# Antibody substitutions at a polar surface of an Acinetobacter N-acetyltransferase

The site on this Acinetobacter N-acetyltransferase posed a problem of mixed chemistry. Its strands and loops placed acidic and basic side chains among a few aromatic and aliphatic ones, so an antibody Fv had to cover nonpolar surface while accommodating charged groups. None of these antibodies was made or assayed, and all structures and outcomes were computed.

Target sequence: MKEKSMEVQHYENDQRGAFIIPENGERLGELTYVWQGEDKFAIDHTWVSPAARGRGVARELLDAAVAYAREKQVKIIPVCSYVATMFQREKSFADVAV

Starting Fv: VH: QVQLQESGPGLVAPSQSLSITCTVSGFSLTSYNVNWVRQPPGKGLEWLGMINAKGNTYYNSALKSRLSISKDNSKSQVFLKMNSLHTDDTARYYCARFNTVAIDYWGQGTTVTVSS VL: DIVLTQSPASLSASVGETVTITCRASGNIHINLAWYQQKQGKSPQLLVYYAFMLADGVPSRFSGSGSGTQYSLKINSLQPDDFGSYYCQHTNYPSTFGGGTKLEIK

Structure prediction before any mutation:
């Protein structure tokens, strides 16, 4: 059986933004960032609801943020510990890592 | 069309219990959280608690021992019960829908007066 | 529970002025903050969510900002319809409201 991708919602103004994964009116997880000039943003918070642990929510949020950075041709400053750890572990993020 | 409407007793004696019903339409209680908020006359908003789509509840820590929130999904109703009332519990009571980021719809509220 | 401290508690201003209302949290709330407007005798209405996102239909002269423990709502070029009370809310559970700010016409 094929796994269904989680739907990620994206909110942003010219200074900061957030990605969230909703389910039935609740947030399963969220990732927030702050623009640092025009060429990079700092991910300063990644959170997953305890009820959603083990469902890959943090990874879906990171993948969405990385896809966005690639589309915008910008870099990511990994301020939050989850993103910092993932950037150290996986070479595939090297193109967006600061 | 999203609507929430509160129905409560109006006047309640001290030491008794308060029961308020929130009837919702235009959305399913299996898809949205409902929050309860009160406002004493001339004062600010106070969050009381919520019931989520799956039926789990969270409460204001200061009031937790006196509060109970429940719902009936099939009747589109959410219930607030508060025990051991005193005159400080006089307020307008609101139910309100949470849309994952904020409260996006409020009921009109119902006034409850706690007095002899 | 997170405590939100709003200031000022009340404010008098004239039409056309710019005002700023602040909300300080007792701990980091990571932009999980909403602002509501309540006109006399009415239910509250959402103005801002995620600290910086305007709700649908809210005029662009409103703006929200902040991060961590300090947040602000700014209203440029006050209009007569803007007078009323304003509340911040920490939107994670358990939730809390600030004490409110009453904005009155001078």
């Amino acid at each position: 059986m094929k796994e269904k991708s989680m739907e990620v919602q994206h909110y942003e103004n010219d200074q900061r933004g957030a990605f969230i994964i909703p389910e039935n009116g609740e947030r399963l997880g969220e990732l927030t960032y702050v623009w640092q000039g025009e060429d990079k943003f700092a991910i300063d918070h990644t959170w997953v609801s305890p009820a959603a642990r083990g469902r890959g929510v943090a990874r879906e949020l990171l993948d969405a943020a990385v896809a966005y950075a690639r589309e915008k041709q910008v870099k990511i400053i990994p301020v939050c510990s989850y993103v910092a750890t993932m950037f150290q572990r996986e070479k595939s993020f090297a193109d967006v890592a600061v | 069309q999203v609507q929430l409407q509160e129905s409560g007793p109006g006047l309640v004696a001290p030491s008794q219990s308060l029961s308020i019903t929130c009837t919702v339409s235009g959305f399913s209680l299996t898809s949205y959280n409902v929050n309860w908020v009160r406002q004493p006359p001339g004062k600010g908003l106070e969050w009381l608690g919520m019931i989520n789509a799956k039926g789990n509840t969270y409460y204001n820590s200061a009031l937790k021992s006196r509060l109970s929130i429940s719902k009936d999904n099939s009747k589109s109703q959410v219930f607030l019960k508060m025990n051991s009332l005193h005159t400080d519990d006089t307020a307008r009571y609101y139910c309100a829908r949470f849309n994952t980021v904020a409260i996006d719809y409020w009921g009109q509220g119902t006034t409850v007066t706690v007095s002899s | 529970d997170i405590v939100l401290t709003q200031s000022p508690a009340s404010l008098s201003a004239s039409v056309g002025e710019t005002v700023t209302i602040t909300c300080r949290a007792s701990g980091n709330i990571h932009i999980n903050l909403a602002w509501y407007q309540q006109k006399q005798g009415k239910s509250p209405q959402l103005l801002v969510y995620y600290a910086f996102m305007l709700a649908d239909g809210v005029p662009s002269r409103f703006s929200g900002s902040g991060s961590g423990t300090q947040y602000s709502l700014k209203i440029n070029s006050l209009q007569p319809d803007d007078f009323g009370s304003y509340y911040c809310q920490h939107t994670n559970y358990p939730s809390t409201f600030g004490g409110g700010t009453k904005l009155e016409i001078k």

Residues were numbered sequentially along each chain. Antibody residues are marked heavy-chain or light-chain, and all others belong to the target. Each candidate was built on and compared with the parent, the best design up to that point. Substitutions were carried forward only when a candidate became the parent.

## The heavy-chain rim and light-chain CDR-L2

The first candidate combined heavy-chain S31A and A53L. The serine had grazed Asn24 and Gly25, and the alanine had rested against Asn24. Predicted binding was essentially unchanged. The leucine still met Asn24, while the new alanine made no lasting contact. Heavy-chain Tyr58 gained a hydrogen bond to Glu26, but packing was lost at Glu26 and Gly25 elsewhere, so gains and losses may have cancelled.

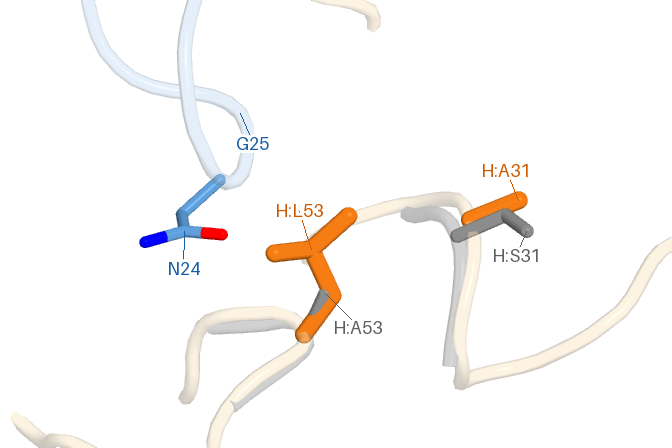
Heavy-chain S31A and A53L beside Asn24 and Gly25, with the old binder laid onto the new pose, old side chains gray, new ones orange and target residues blue. Dashes in these pictures mark polar contacts in a single prediction; some don't hold up in repeat predictions, and the text doesn't count them.

Light-chain M53E replaced a CDR-L2 methionine that lay against Tyr11 and Glu12. It ranked far worse, and no reliable binding arrangement emerged. Exchanging a nonpolar side chain for a carboxylate probably sacrificed packing and introduced repulsion from Glu12.

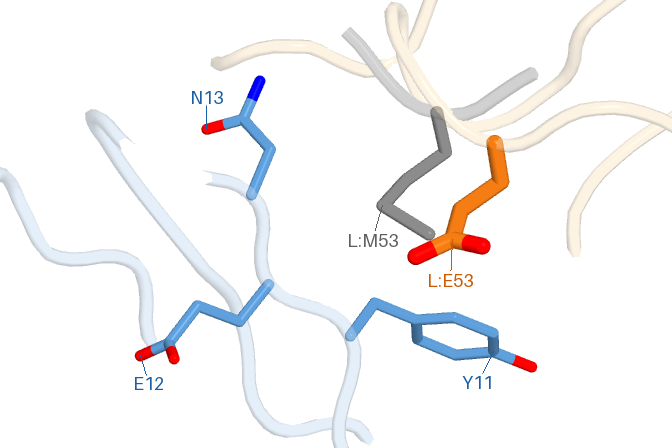
Light-chain M53E with Tyr11, Glu12 and Asn13.

## The central strands and their margins

Light-chain N32H altered a CDR-L1 asparagine that hydrogen-bonded to Arg27 and Glu30. This candidate came out level with the parent. Histidine packed against both residues but kept only the bond to Glu30, apparently an even trade.

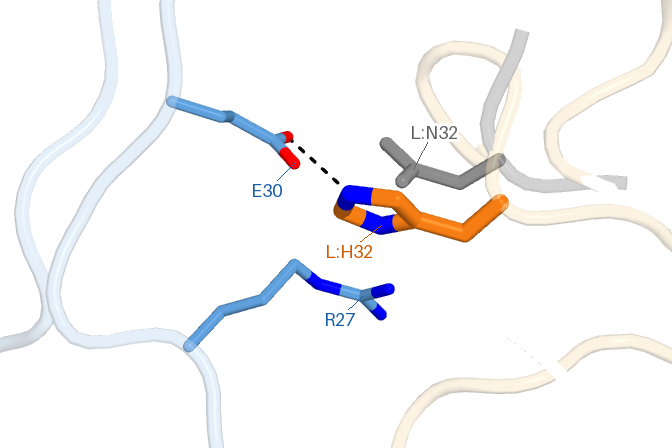
Light-chain N32H with Arg27 and Glu30.

Heavy-chain T100W was paired with light-chain I31N and F52T. The CDR-H3 threonine had touched Pro22 and Gly25 and made a backbone hydrogen bond to Arg27. The isoleucine had met Thr32, and the phenylalanine had covered Glu12, Asn13, Arg16 and Gly17. Predicted binding was much weaker, with no dependable model of the complex. Added bulk or lost nonpolar surface could have been responsible.

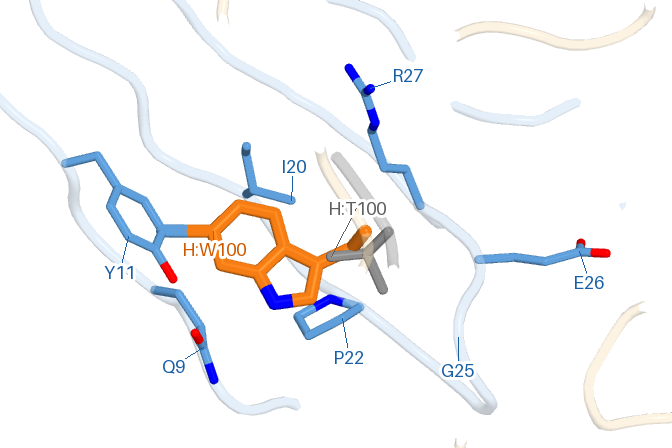
Heavy-chain T100W with target residues including Tyr11, Pro22, Gly25 and Arg27.

Heavy-chain A53S and light-chain H30W changed the alanine beside Asn24 and a histidine that packed against and hydrogen-bonded to His45. The ranking hardly moved. Serine added a hydrogen bond to the Asn24 backbone, while tryptophan stayed against His45 without one, and the effects may have offset each other.

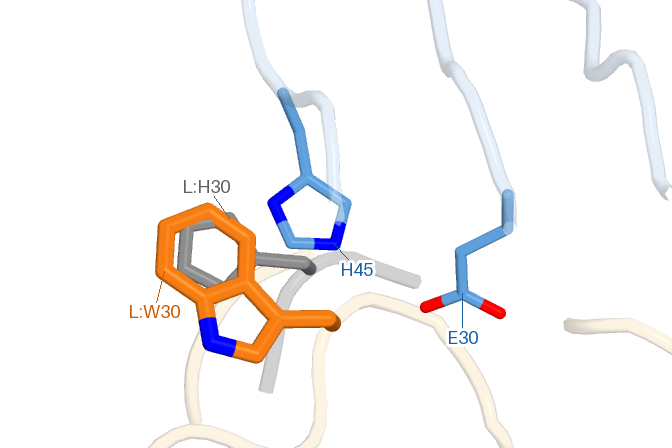
Light-chain H30W with Glu30 and His45.

Heavy-chain T100Y, made alone, replaced the threonine over Pro22 and Gly25. It was expected neither to help nor to hurt. Tyrosine retained the backbone bond to Arg27, hydrogen-bonded to Tyr11 and spread across Ile20, Pro22 and Gly25 through Arg27. An aromatic ring evidently fitted here, although the broader contact brought no predicted benefit.

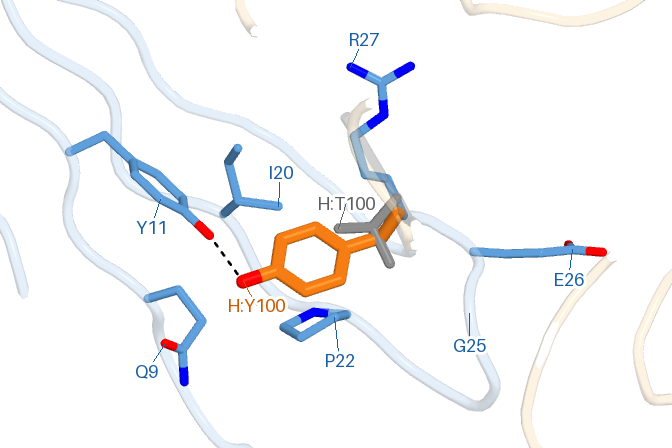
Heavy-chain T100Y with target residues including Tyr11, Ile20, Pro22 and Arg27.

Heavy-chain K54S and light-chain F52P removed a lysine that brushed Asn24 and the phenylalanine spanning Glu12 to Gly17. The pair was comparable to the parent by the score. Serine hydrogen-bonded to Asn24, proline touched Arg16 and made a backbone bond to Asn13, and light-chain Met53 reached Asn13. These contacts may have compensated for the missing ring.

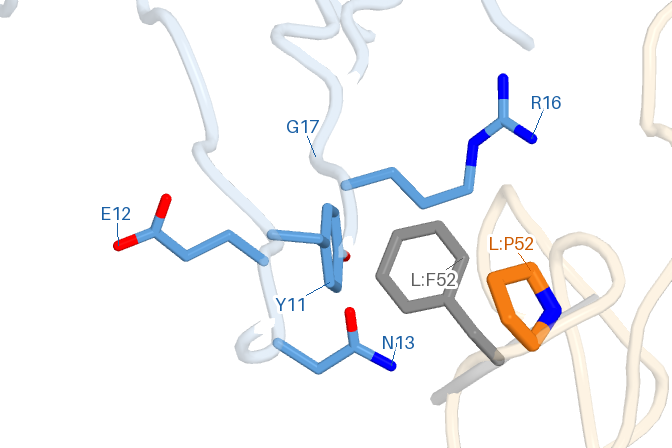
Light-chain F52P with Glu12, Asn13, Arg16 and Gly17.

Light-chain N92D put a negative charge on a CDR-L3 residue that hydrogen-bonded to Arg27. Predicted binding stayed about the same. Aspartate formed a salt bridge with Arg27, but the cost of stripping water from charged groups may have absorbed the gain.

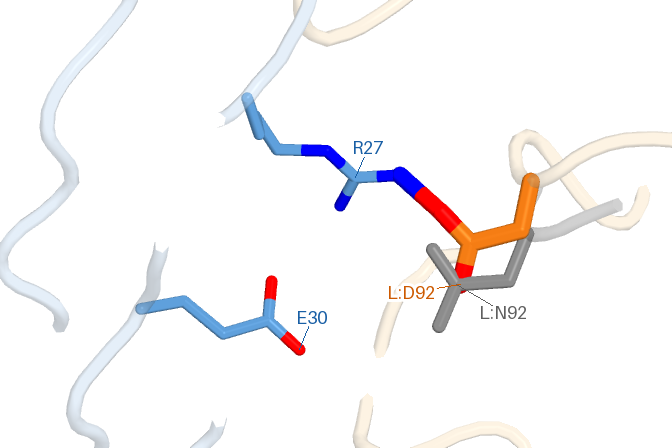
Light-chain N92D with Arg27 and Glu30.

## Light-chain CDR-L1 and the heavy-chain loops

Light-chain N32Y and Y49N replaced the asparagine bonded to Arg27 and Glu30 and a framework tyrosine lying against Tyr11. The candidate came out behind in the prediction and could not be placed reliably on the target. Crowding at the charged pair and loss of the aromatic contact were both plausible causes.

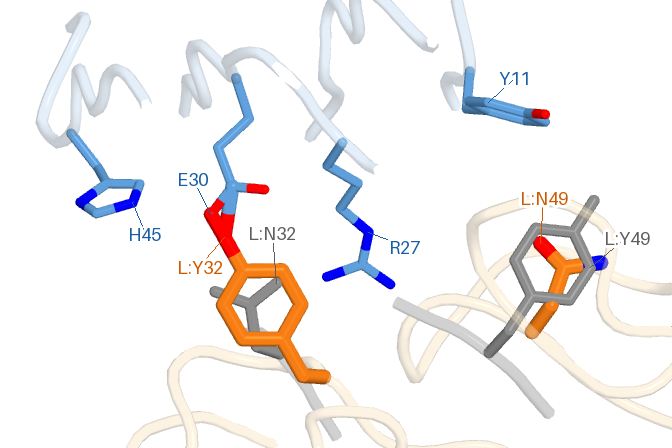
Light-chain N32Y and Y49N with Tyr11, Arg27, Glu30 and His45.

Heavy-chain F98T accompanied light-chain I31Q and N32E. The phenylalanine had skimmed Gly25 and Arg27, the isoleucine had met Thr32, and the asparagine had linked Arg27 and Glu30. The combination ranked worse, and its binding geometry was uncertain. The new glutamate may have been repelled by Glu30, though its effect was not isolated.

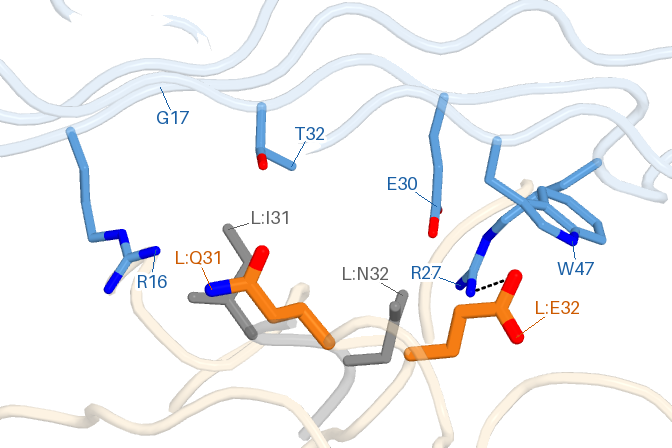
Light-chain I31Q and N32E with target residues including Arg27, Glu30 and Thr32.

Heavy-chain S31Y and N99V changed the serine near Asn24 and Gly25 and an asparagine with no persistent target contact. The prediction showed little difference. Tyrosine bonded to Gly25 backbone to backbone, valine just reached Gly25, and heavy-chain Thr100 shifted its packing from Gly25 to Arg27. Neither new side chain appeared to add much.

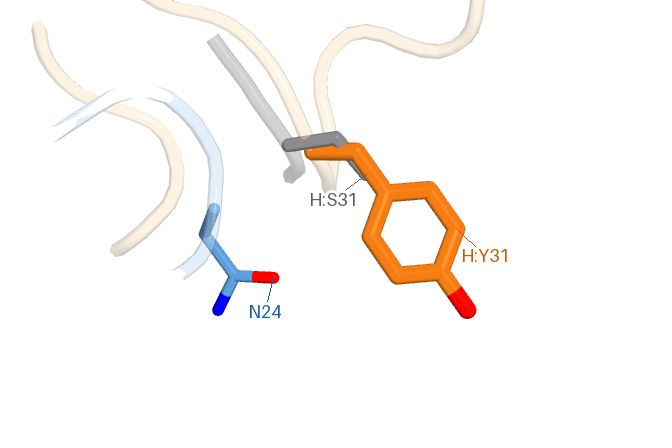
Heavy-chain S31Y with Asn24.

Heavy-chain K54D was combined with light-chain N32H and N92D, replacing the lysine near Asn24, the asparagine bonded to Arg27 and Glu30, and the other asparagine bonded to Arg27. This candidate ranked better and became the parent. Light-chain His32 packed on the charged pair and bonded to Glu30, and light-chain Asp92 formed its salt bridge with Arg27. Heavy-chain Asp54 only brushed Asn24, and light-chain His30 lost its bond to His45. Both light-chain substitutions had been neutral singly, so the gain could have reflected their cooperation, the heavy-chain charge reversal, or both.

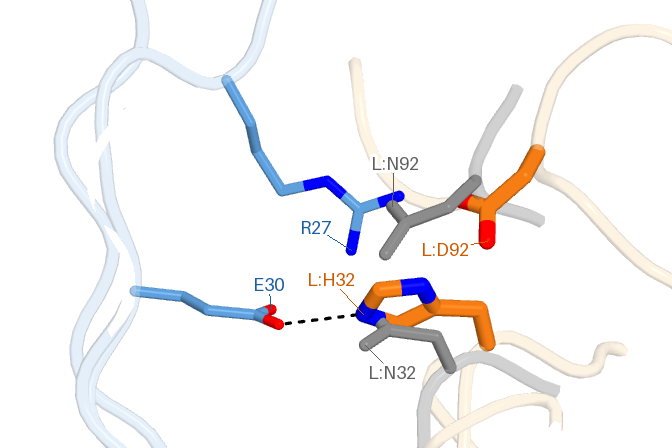
Light-chain N32H and N92D with Arg27 and Glu30.

Light-chain Y49N, now alone, removed the framework ring from Tyr11. Predicted binding was about equal to the parent's. Asparagine made no stable contact, so the ring seemed dispensable. This pointed to N32Y in the earlier pairing, although the parent had since changed.

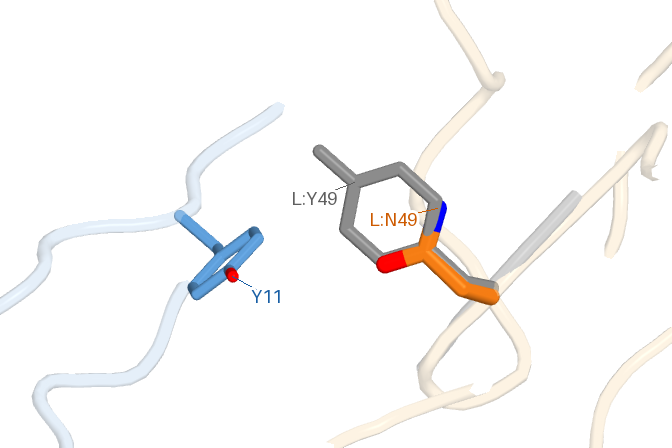
Light-chain Y49N with Tyr11.

Light-chain I31W and H32Y enlarged an isoleucine now only grazing Arg16 and Thr32 and the histidine against Arg27 and Glu30. The result was far inferior by the score, and no trustworthy complex was obtained. Two large adjacent rings probably crowded the strands, consistent with the earlier result involving tyrosine at light-chain position 32.

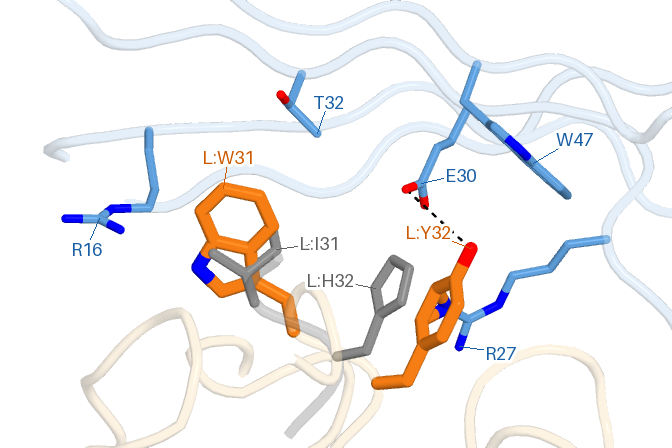
Light-chain I31W and H32Y with target residues including Arg16, Arg27, Glu30 and Thr32.

## The Gly25–Arg27 segment and its surroundings

Heavy-chain N33V replaced a CDR-H1 asparagine that hydrogen-bonded to the Gly25 backbone. It came out ahead in the prediction and became the parent. Valine packed against Glu26, while heavy-chain Thr100 gained a backbone-to-backbone bond with Gly25 and contact with Arg27. The compact nonpolar side chain may have let CDR-H3 settle against the target loop.

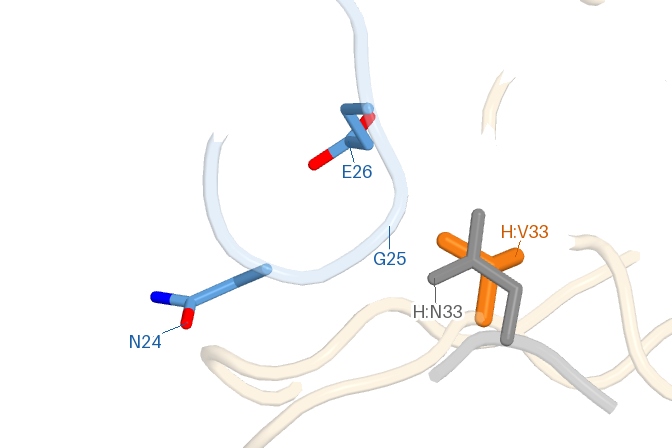
Heavy-chain N33V with Asn24, Gly25 and Glu26.

Heavy-chain V33Q was joined by light-chain H32M and Y93R. The valine had rested on Glu26, the histidine had engaged Arg27 and Glu30, and the tyrosine had lacked a regular contact. Together they were expected to hurt considerably. Although the arginine formed a salt bridge with Glu26, glutamine scarcely reached Gly25 and Glu26, and methionine packed without bonding to Glu30. Heavy-chain Thr100 also lost its Gly25 bond and its packing on Glu26 and Arg27. These losses presumably outweighed the new ion pair.

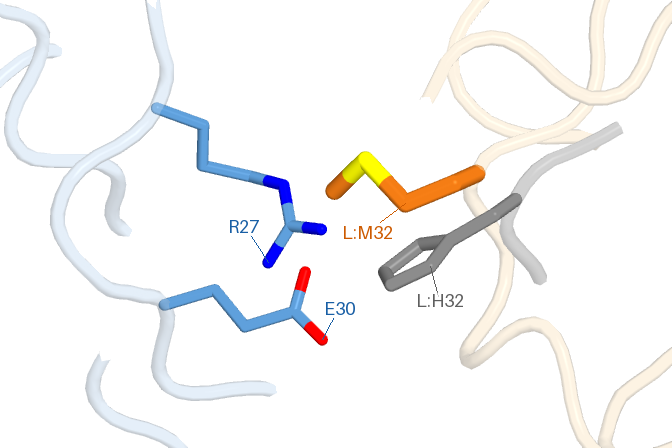
Light-chain H32M with Arg27 and Glu30.

Heavy-chain V101L lengthened a CDR-H3 residue that only lightly touched Ile20 and Arg27. Predicted binding was stronger, and this candidate became the parent. Leucine packed against Tyr11 and Arg27, and light-chain His32 gained a hydrogen bond to Arg27, though heavy-chain Thr100 left Glu26. The extra reach probably filled a gap and helped position the arginine.

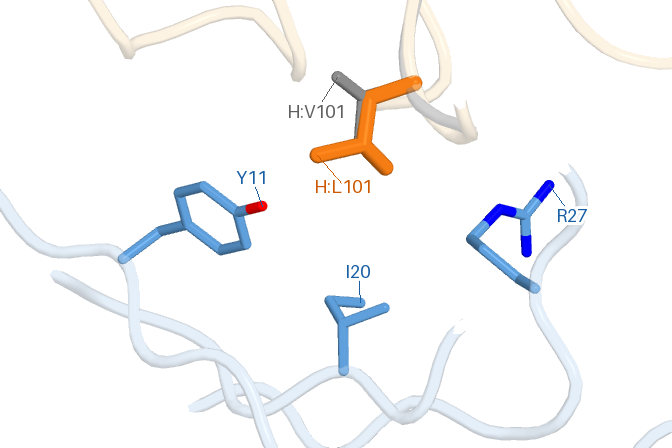
Heavy-chain V101L with Tyr11, Ile20 and Arg27.

Heavy-chain N99D and light-chain I31L changed an asparagine at the edge of Gly25 and the isoleucine skimming Arg16 and Thr32. The pair ranked better and was kept. Leucine packed against Arg16, while aspartate remained marginal at Gly25. Light-chain Phe52 lost contact with Gly17, and light-chain Gly66 lost its backbone bond to Arg16. The contacts did not clearly explain the gain or assign it to either substitution.

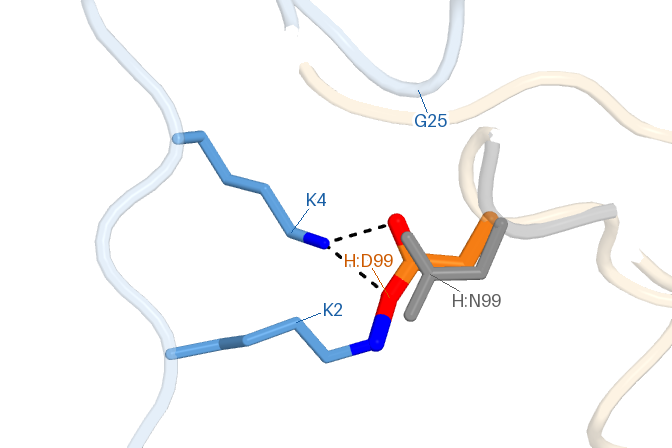
Heavy-chain N99D with Lys2, Lys4 and Gly25.

## The assembled interface

The best design carried heavy-chain N33V, K54D, N99D and V101L with light-chain I31L, N32H and N92D. It ranked far better than the starting Fv, and its interface was modelled with confidence.

Final Fv: VH: QVQLQESGPGLVAPSQSLSITCTVSGFSLTSYVVNWVRQPPGKGLEWLGMINADGNTYYNSALKSRLSISKDNSKSQVFLKMNSLHTDDTARYYCARFDTLAIDYWGQGTTVTVSS VL: DIVLTQSPASLSASVGETVTITCRASGNIHLHLAWYQQKQGKSPQLLVYYAFMLADGVPSRFSGSGSGTQYSLKINSLQPDDFGSYYCQHTDYPSTFGGGTKLEIK

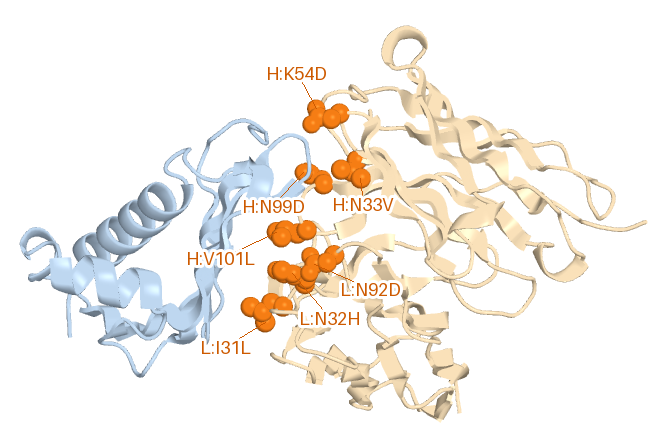
The final complex, with the target pale blue, the binder pale orange and side chains that differ from the start shown as orange spheres.

The predictions favored surrounding Arg27 with complementary side chains. Light-chain His32 bonded to it and to Glu30, light-chain Asp92 supplied a countercharge, and heavy-chain Leu101 packed against it and Tyr11. The clearest individual gains came from aliphatic residues: that leucine, and valine at heavy-chain position 33 against Glu26.

Heavy-chain Asn52 and light-chain Tyr50 provided hydrogen bonds to Glu26 and Glu30, respectively, though neither was varied. Heavy-chain position 100 contributed backbone bonding and tolerated threonine or tyrosine. Light-chain Met53 covered Tyr11, and light-chain Leu31 met Arg16. The aspartates at heavy-chain positions 54 and 99 were never assessed alone.

The predictions most clearly disfavored glutamate at light-chain position 53, beside Glu12. With less certainty, because they appeared only in combinations, they argued against tyrosine, glutamate or methionine at light-chain position 32, amides or tryptophan at light-chain position 31, and glutamine at heavy-chain position 33. Overall they favored moderately sized nonpolar side chains around a matched polar center, while an added salt bridge or larger ring alone brought no predicted gain.